# Shaping a minibinder against a release factor 3 domain

The starting design is a 65-residue minibinder that lays two helices against its target, a peptide chain release factor 3 C-terminal domain-containing protein from Pseudomonadota.

Target sequence: MFFEGIPNFAPELFRRVRARDPLKSKQLEKGIRELSEEGATQAFMPLSGNGTVVGAVGALQFDLVAYRLQEEYRADCLYDQSSVHTARWVICDDETKLAEFRAKNLDQLALDAGGFLTFLATSRANLELTQERWPEVQFSSTREHGAKA

Starting binder sequence: QRAAREAAIAAVRAWFRRQNRRFRREFRRYRRQSRENGPAGIREAIRRYRRFLRRYYRLLRRLLR

Backbone model:
Amino acid sequence: MFFEGIPNFAPELFRRVRARDPLKSKQLEKGIRELSEEGATQAFMPLSGNGTVVGAVGALQFDLVAYRLQEEYRADCLYDQSSVHTARWVICDDETKLAEFRAKNLDQLALDAGGFLTFLATSRANLELTQERWPEVQFSSTREHGAKA
Amino acid sequence: QRAAREAAIAAVRAWFRRQNRRFRREFRRYRRQSRENGPAGIREAIRRYRRFLRRYYRLLRRLLR
């Protein structure tokens, strides 16, 4: 069920999401996790801990997620602009290089809802430059090739 | 063959965006109507969109393979 109902490729639209009422943050996090498990949205949890990023292939998904969070989880959400342009799953067989990569790029790394490591690029140029700097690291457009953190 | 695949992906994404705008207008209409008619319309709109989204994911997954 997870595998069939969940996209294994990067979303095209990104938003930051937070609870309107900070006391509802756990309910929001539960809602985002459960909605992502059914494929209603894609969730990315930055390693820096600076709040959840949600992804979509169309703007309506954000409207529906917000509606369902309120109606099903009683957790009204707010969307903020995100600098994320695209996402790539990180694959690296060299554990030393992977550790270096994680340390140097912490601000752009996140786990997807399945716990797979992703790089959240701010532009095509940012992605290409990062790929050039880290030739030992593979940046996959699909999750099937991603590394778990 | 690569160029043909890329064109197909672009066409499917453009078609999806057009359909997504249509679904969004429908959702807003049902949301306005829900005060008088209850939530059945919204729930059905959500179910239709989920089915549409899953179809899109399957199509795109095949093209990206």

The binder's Phe27, Ile42, Ile46 and Tyr49 gather along a target helix bearing Leu60, Leu64 and Tyr67. Farther along its second helix, the binder's Tyr57, Leu60 and Leu64 meet Phe9 in a target loop. Salt bridges join binder Arg13, Arg24 and Arg50 to target Glu12, Asp63 and Glu38, respectively.

All structures and binding effects here come from computation, not measurement. Each substitution is made in the binder, on the current lead, meaning the best design so far.

## Design 1

What do Arg24 to Tyr, Phe27 to Val and Tyr57 to Leu do to binding? They are predicted to impair it severely.

In the starting design, Arg24 pairs with target Asp63, Phe27 lies along the target helix, and Tyr57 touches target Phe9 and Val57. The variant cannot be placed reliably. Losing a salt bridge and two large rings may be responsible, but their effects cannot be separated.

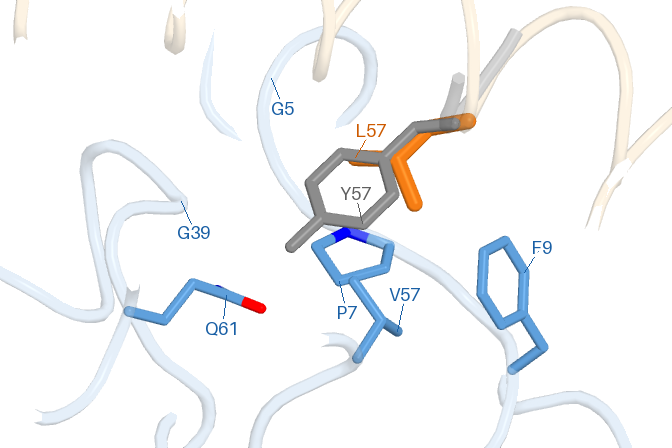
Tyr57 to Leu, overlaid on the earlier pose near target Phe9 and Val57, with the old side chain gray, the new one orange and target residues blue. Dashes in these pictures mark polar contacts in a single prediction; the text goes by what most predictions agree on, which may be fewer bonds.

## Design 2

Does binding survive Tyr57 to Arg intact? No, predicted binding weakens sharply.

This substitution alone leaves the binder without a dependable placement. A flexible, charged side chain is probably a poor replacement for a ring against the target's nonpolar Phe9 and Val57.

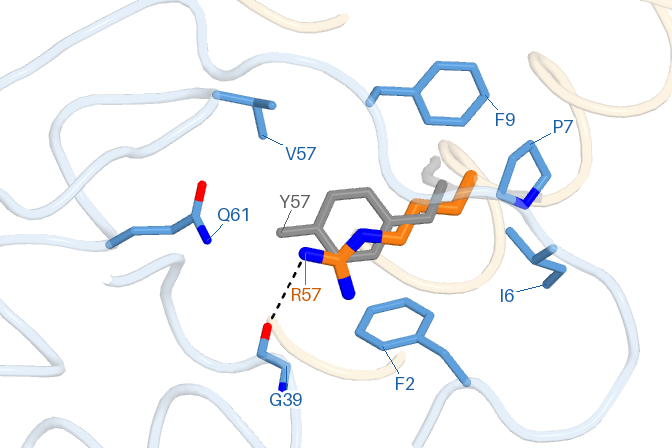
Tyr57 to Arg near target Ile6, Phe9 and Val57.

## Design 3

Are Asn20 to Leu and Leu64 to Asn a gain, a loss or a wash? A large predicted loss.

Asn20 sits against target Gly58, and binder Leu64 against target Phe9; where their replacements sit is uncertain. Leucine may crowd the first site, or polar asparagine may suit the second badly.

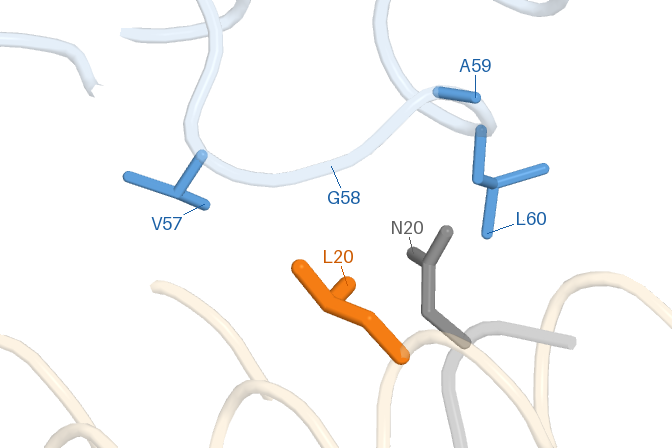
Asn20 to Leu beside target Gly58, Ala59 and Leu60.

## Design 4

Is binding diminished by Arg28 to His and Pro39 to His? No, it is predicted to be enhanced.

Neither original residue has a consistent target contact. His28 now hydrogen-bonds to target Asp63, while His39 rests against target Tyr67 and hydrogen-bonds to it. Histidine offers both a flat ring and polar nitrogens, and either site could supply the gain. Both substitutions enter the current lead.

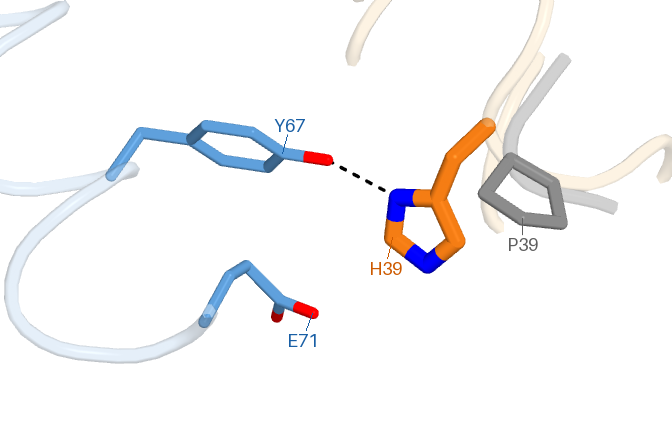
Pro39 to His beside target Tyr67 and Glu71.

## Design 5

Is affinity likely to rise or fall with Tyr57 to Glu and Arg61 to Ile? It is expected to fall steeply.

In the current lead, Tyr57 touches target Ile6, Phe9 and Val57, while Arg61 meets target Pro7 and hydrogen-bonds to the Gly5 backbone. No trustworthy arrangement emerges for the variant, perhaps because it puts charge on a nonpolar patch and removes that bond.

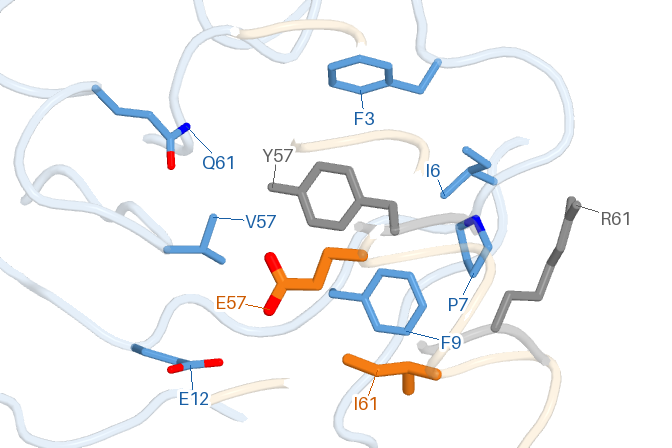
Tyr57 to Glu and Arg61 to Ile, overlaid on the earlier pose near target Ile6, Pro7, Phe9 and Val57.

## Design 6

What does Asn20 to Asp do to binding? It enhances predicted binding.

Asp20 keeps the contact with target Gly58 and adds hydrogen bonds to the backbone of target Ala59 and Leu60. These residues begin a helix, where exposed backbone NH groups welcome a carboxylate, which plausibly explains the gain. Binder Phe16 also reaches Gly58. Asp20 is carried forward.

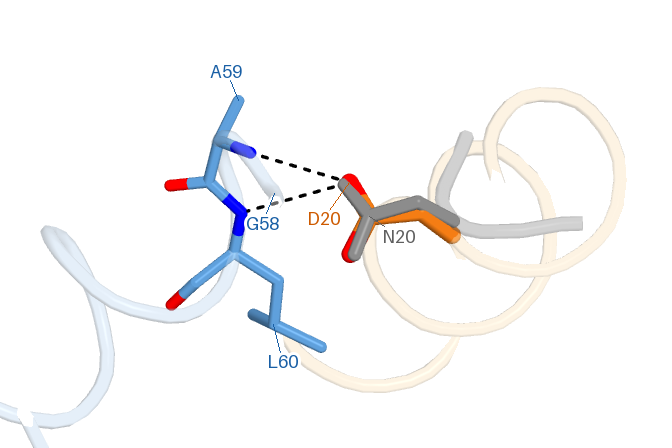
Asn20 to Asp beside target Gly58, Ala59 and Leu60.

## Design 7

Does binding survive His28 to Gln and Leu53 to Thr intact? No, it weakens greatly in the model.

Gln28 retains the hydrogen bond to target Asp63 but loses histidine's packing there. Leu53 nestles against target Phe3 and Gln61, whereas the shorter Thr53 only grazes target Val57. Looser packing at either site could be the cause.

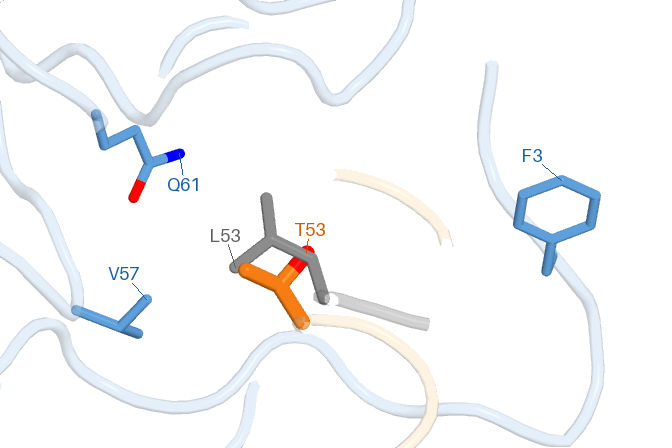
Leu53 to Thr near target Phe3, Val57 and Gln61.

## Design 8

Is Arg31 to Gly a gain, a loss or a wash? A heavy computed loss.

Arg31 leans on target Tyr67, a contact glycine cannot supply. Binder Arg50 also loses a hydrogen bond to the backbone of target Met1. The missing packing probably matters, and glycine may also loosen the first helix.

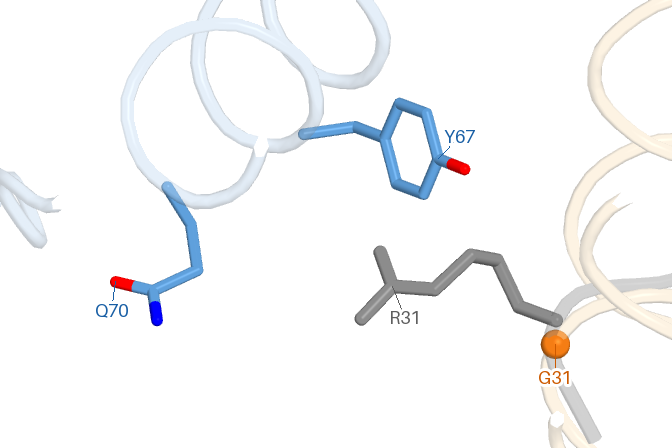
Arg31 to Gly near target Tyr67 and Gln70.

## Design 9

Is binding diminished by Phe27 to Glu and Arg61 to Lys? Yes, it is predicted to be far weaker.

Phe27 spans target Leu60, Asp63, Leu64 and Tyr67, and Arg61 holds target Gly5 and Pro7. The variant's position is unresolved. Glutamate seems ill suited to a greasy surface beside an aspartate, although the lysine may contribute too.

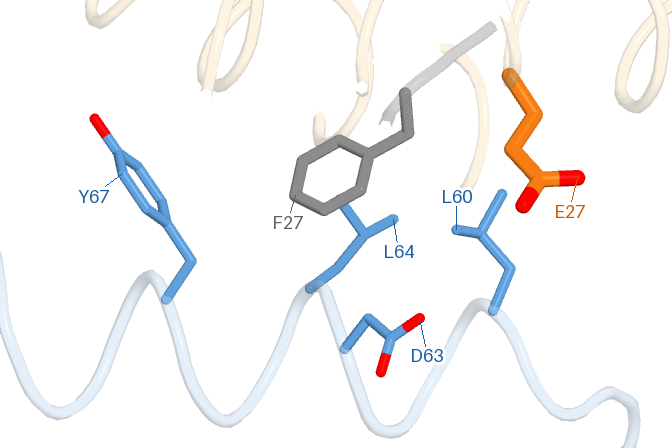
Phe27 to Glu among target Leu60, Asp63, Leu64 and Tyr67.

## Design 10

Are Arg17 to Asp, Arg24 to Ala and Arg61 to Trp likely to raise or lower affinity? They are expected to raise it.

Trp61 gives up the hydrogen bond to target Gly5 but covers Phe9 as well as Pro7, both good partners for a broad ring. Ala24 still touches target Leu60, shedding both the Asp63 salt bridge and a possible repulsion from target Arg15. Position 17 has no lasting contact either way.

Elsewhere, binder Arg13 loses its salt bridge, Ile46 reaches target Arg68, and Arg50 shifts its backbone bond from target Met1 to Phe2. No substitution can be credited alone, and all three join the current lead.

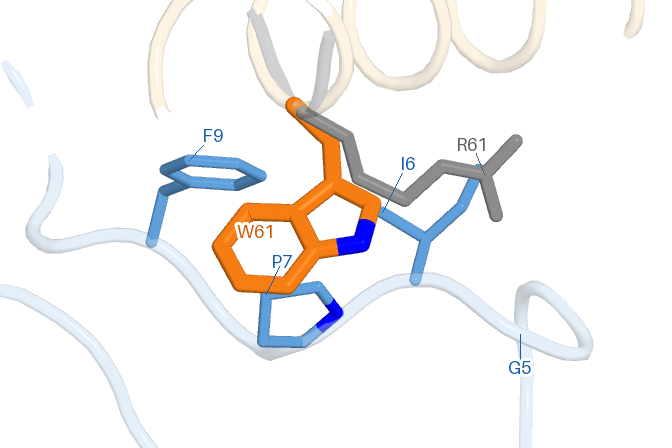
Arg61 to Trp beside target Gly5, Pro7 and Phe9.

## Design 11

What do His28 to Phe and Arg29 to Ala do to binding? They leave predicted binding about the same.

Phe28 rests on target Asp63 without histidine's hydrogen bond, suggesting that a ring's packing may suffice here. Position 29 stays out of the interface. The current lead stands.

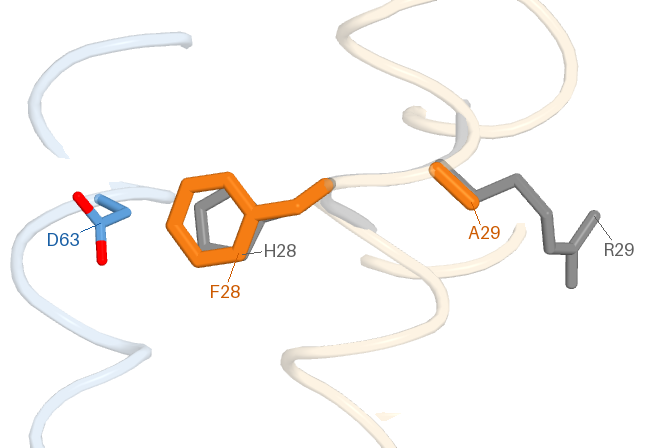
His28 to Phe and Arg29 to Ala, with target Asp63.

## Design 12

Does binding survive Tyr57 to Asn intact? No, it is predicted to weaken.

Tyr57 now reaches target Phe3, Ile6, Phe9 and Val57, of which asparagine keeps only Phe9. Binder Trp61 picks up Ile6 and Arg50 changes its contacts, but these adjustments apparently cannot replace the ring.

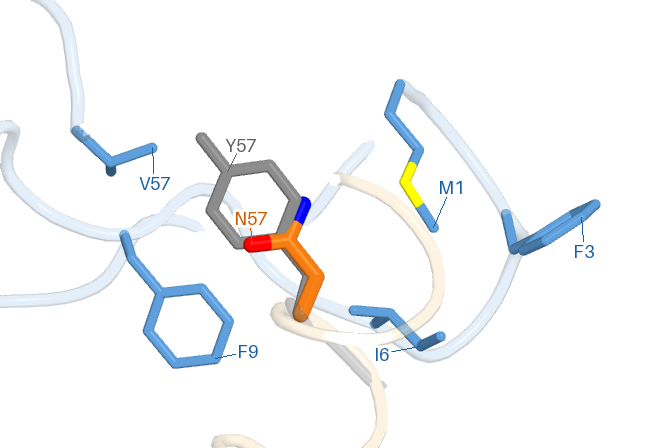
Tyr57 to Asn among target Phe3, Ile6, Phe9 and Val57.

## Design 13

Is Leu63 to Ile a gain, a loss or a wash? A predicted wash.

Neither side chain consistently touches the target, which fits the lack of effect. The current lead keeps leucine.

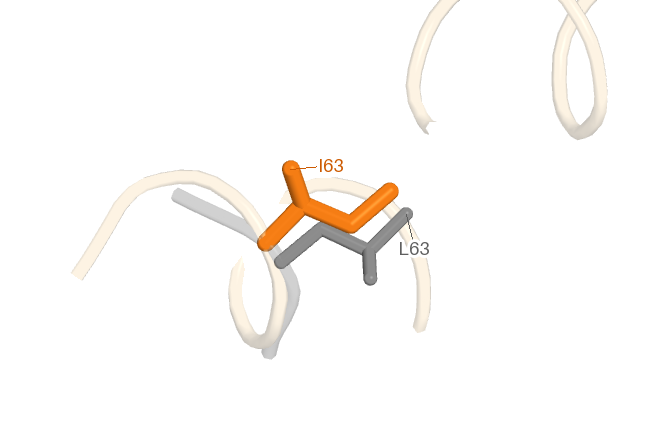
Leu63 to Ile, with no target residue close enough to draw.

## Design 14

Is binding diminished by Arg62 to Gln? No, modelled binding is essentially unchanged.

Position 62 has no regular target partner before or after, so its charge seems dispensable. The substitution is not carried forward.

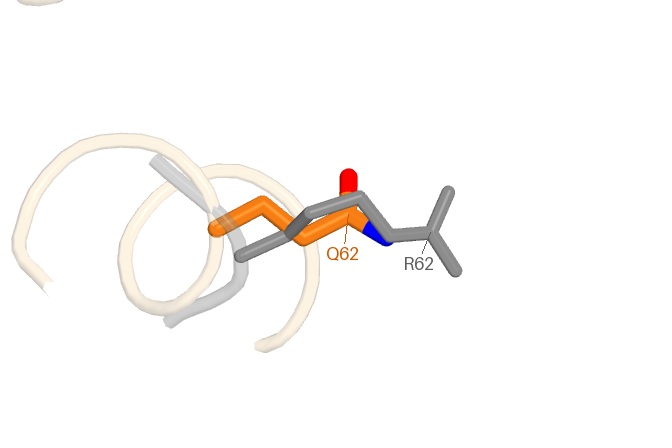
Arg62 to Gln, with no target residue near enough to show.

## Design 15

Is Tyr57 to Asp likely to gain or lose affinity? It is expected to lose affinity.

Of tyrosine's target partners, aspartate retains only Phe9 and is probably too short and polar to cover the patch. Distant contacts also slip, including binder His39's packing against target Tyr67.

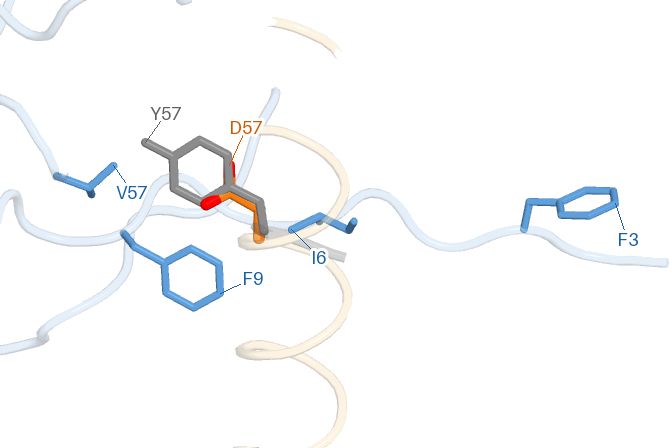
Tyr57 to Asp among target Phe3, Ile6, Phe9 and Val57.

## Design 16

What do Arg31 to Ala, Arg54 to Gln and Tyr57 to Asn do to binding? They greatly impair it in the prediction.

Position 31 lets go of target Tyr67, position 54 trades target Phe3 for a faint touch on Met1, and Asn57 again keeps only Phe9. The drop exceeds that of Asn57 alone, suggesting that one or both arginines matter.

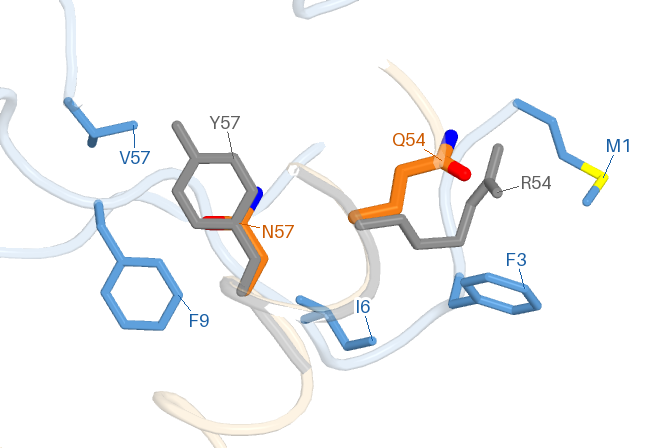
Tyr57 to Asn and Arg54 to Gln near target Met1, Phe3 and Phe9.

## Design 17

Does binding survive Asp20 to Gly and Phe23 to Leu intact? Yes, it is predicted to hold about level.

Asp20 touches target Gly58, whereas Gly20 merely brushes target Leu60, as does either residue at position 23. Asp20's earlier backbone hydrogen bonds are already absent from the current lead, which may explain the tolerance. Neither substitution is kept.

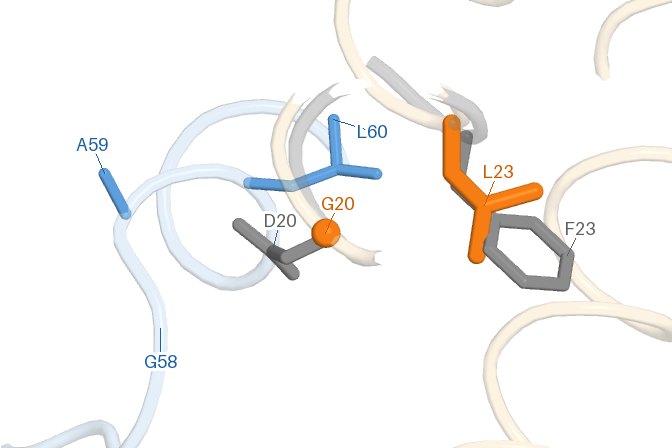
Asp20 to Gly and Phe23 to Leu near target Gly58, Ala59 and Leu60.

## The resulting binder

Design 10 is the best overall, with far better predicted binding than the start. It carries Arg17 to Asp, Asn20 to Asp, Arg24 to Ala, Arg28 to His, Pro39 to His and Arg61 to Trp.

Final binder sequence: QRAAREAAIAAVRAWFDRQDRRFAREFHRYRRQSRENGHAGIREAIRRYRRFLRRYYRLLWRLLR

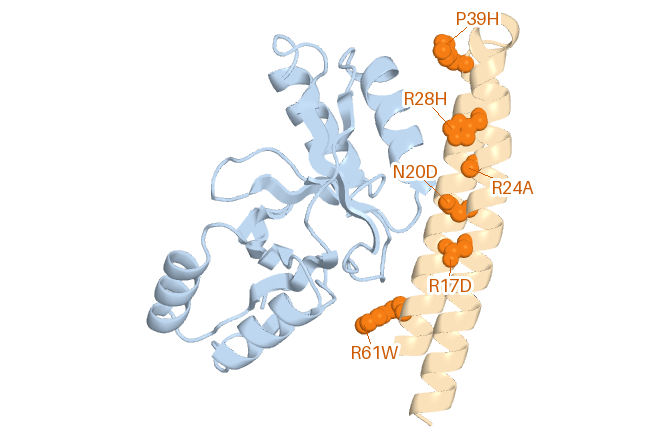
The final complex, with the target pale blue, the binder pale orange and side chains that differ from the start as orange spheres.

## What this target wants

The predictions favor broad side chains over two target surfaces. At the nonpolar patch formed by target Phe3, Ile6, Pro7, Phe9 and Val57, the clearest preference is for Tyr57 in the binder, where Arg, Asn and Asp each do worse alone. Leu53 and Trp61 also appear suitable, though only grouped substitutions support them.

Along the target helix, the predictions favor binder Arg31 against Tyr67. Grouped substitutions point to an aromatic Phe27, a ring at position 28 and histidine at 39. Asp20 helps when it bonds to the start of that helix, but is not indispensable.

Binder positions 29, 62 and 63 tolerate the changes tried, and the starting salt bridges need not survive for predicted binding to improve. The changes to avoid are those that strip away packing or replace the central aromatic rings with small or charged side chains.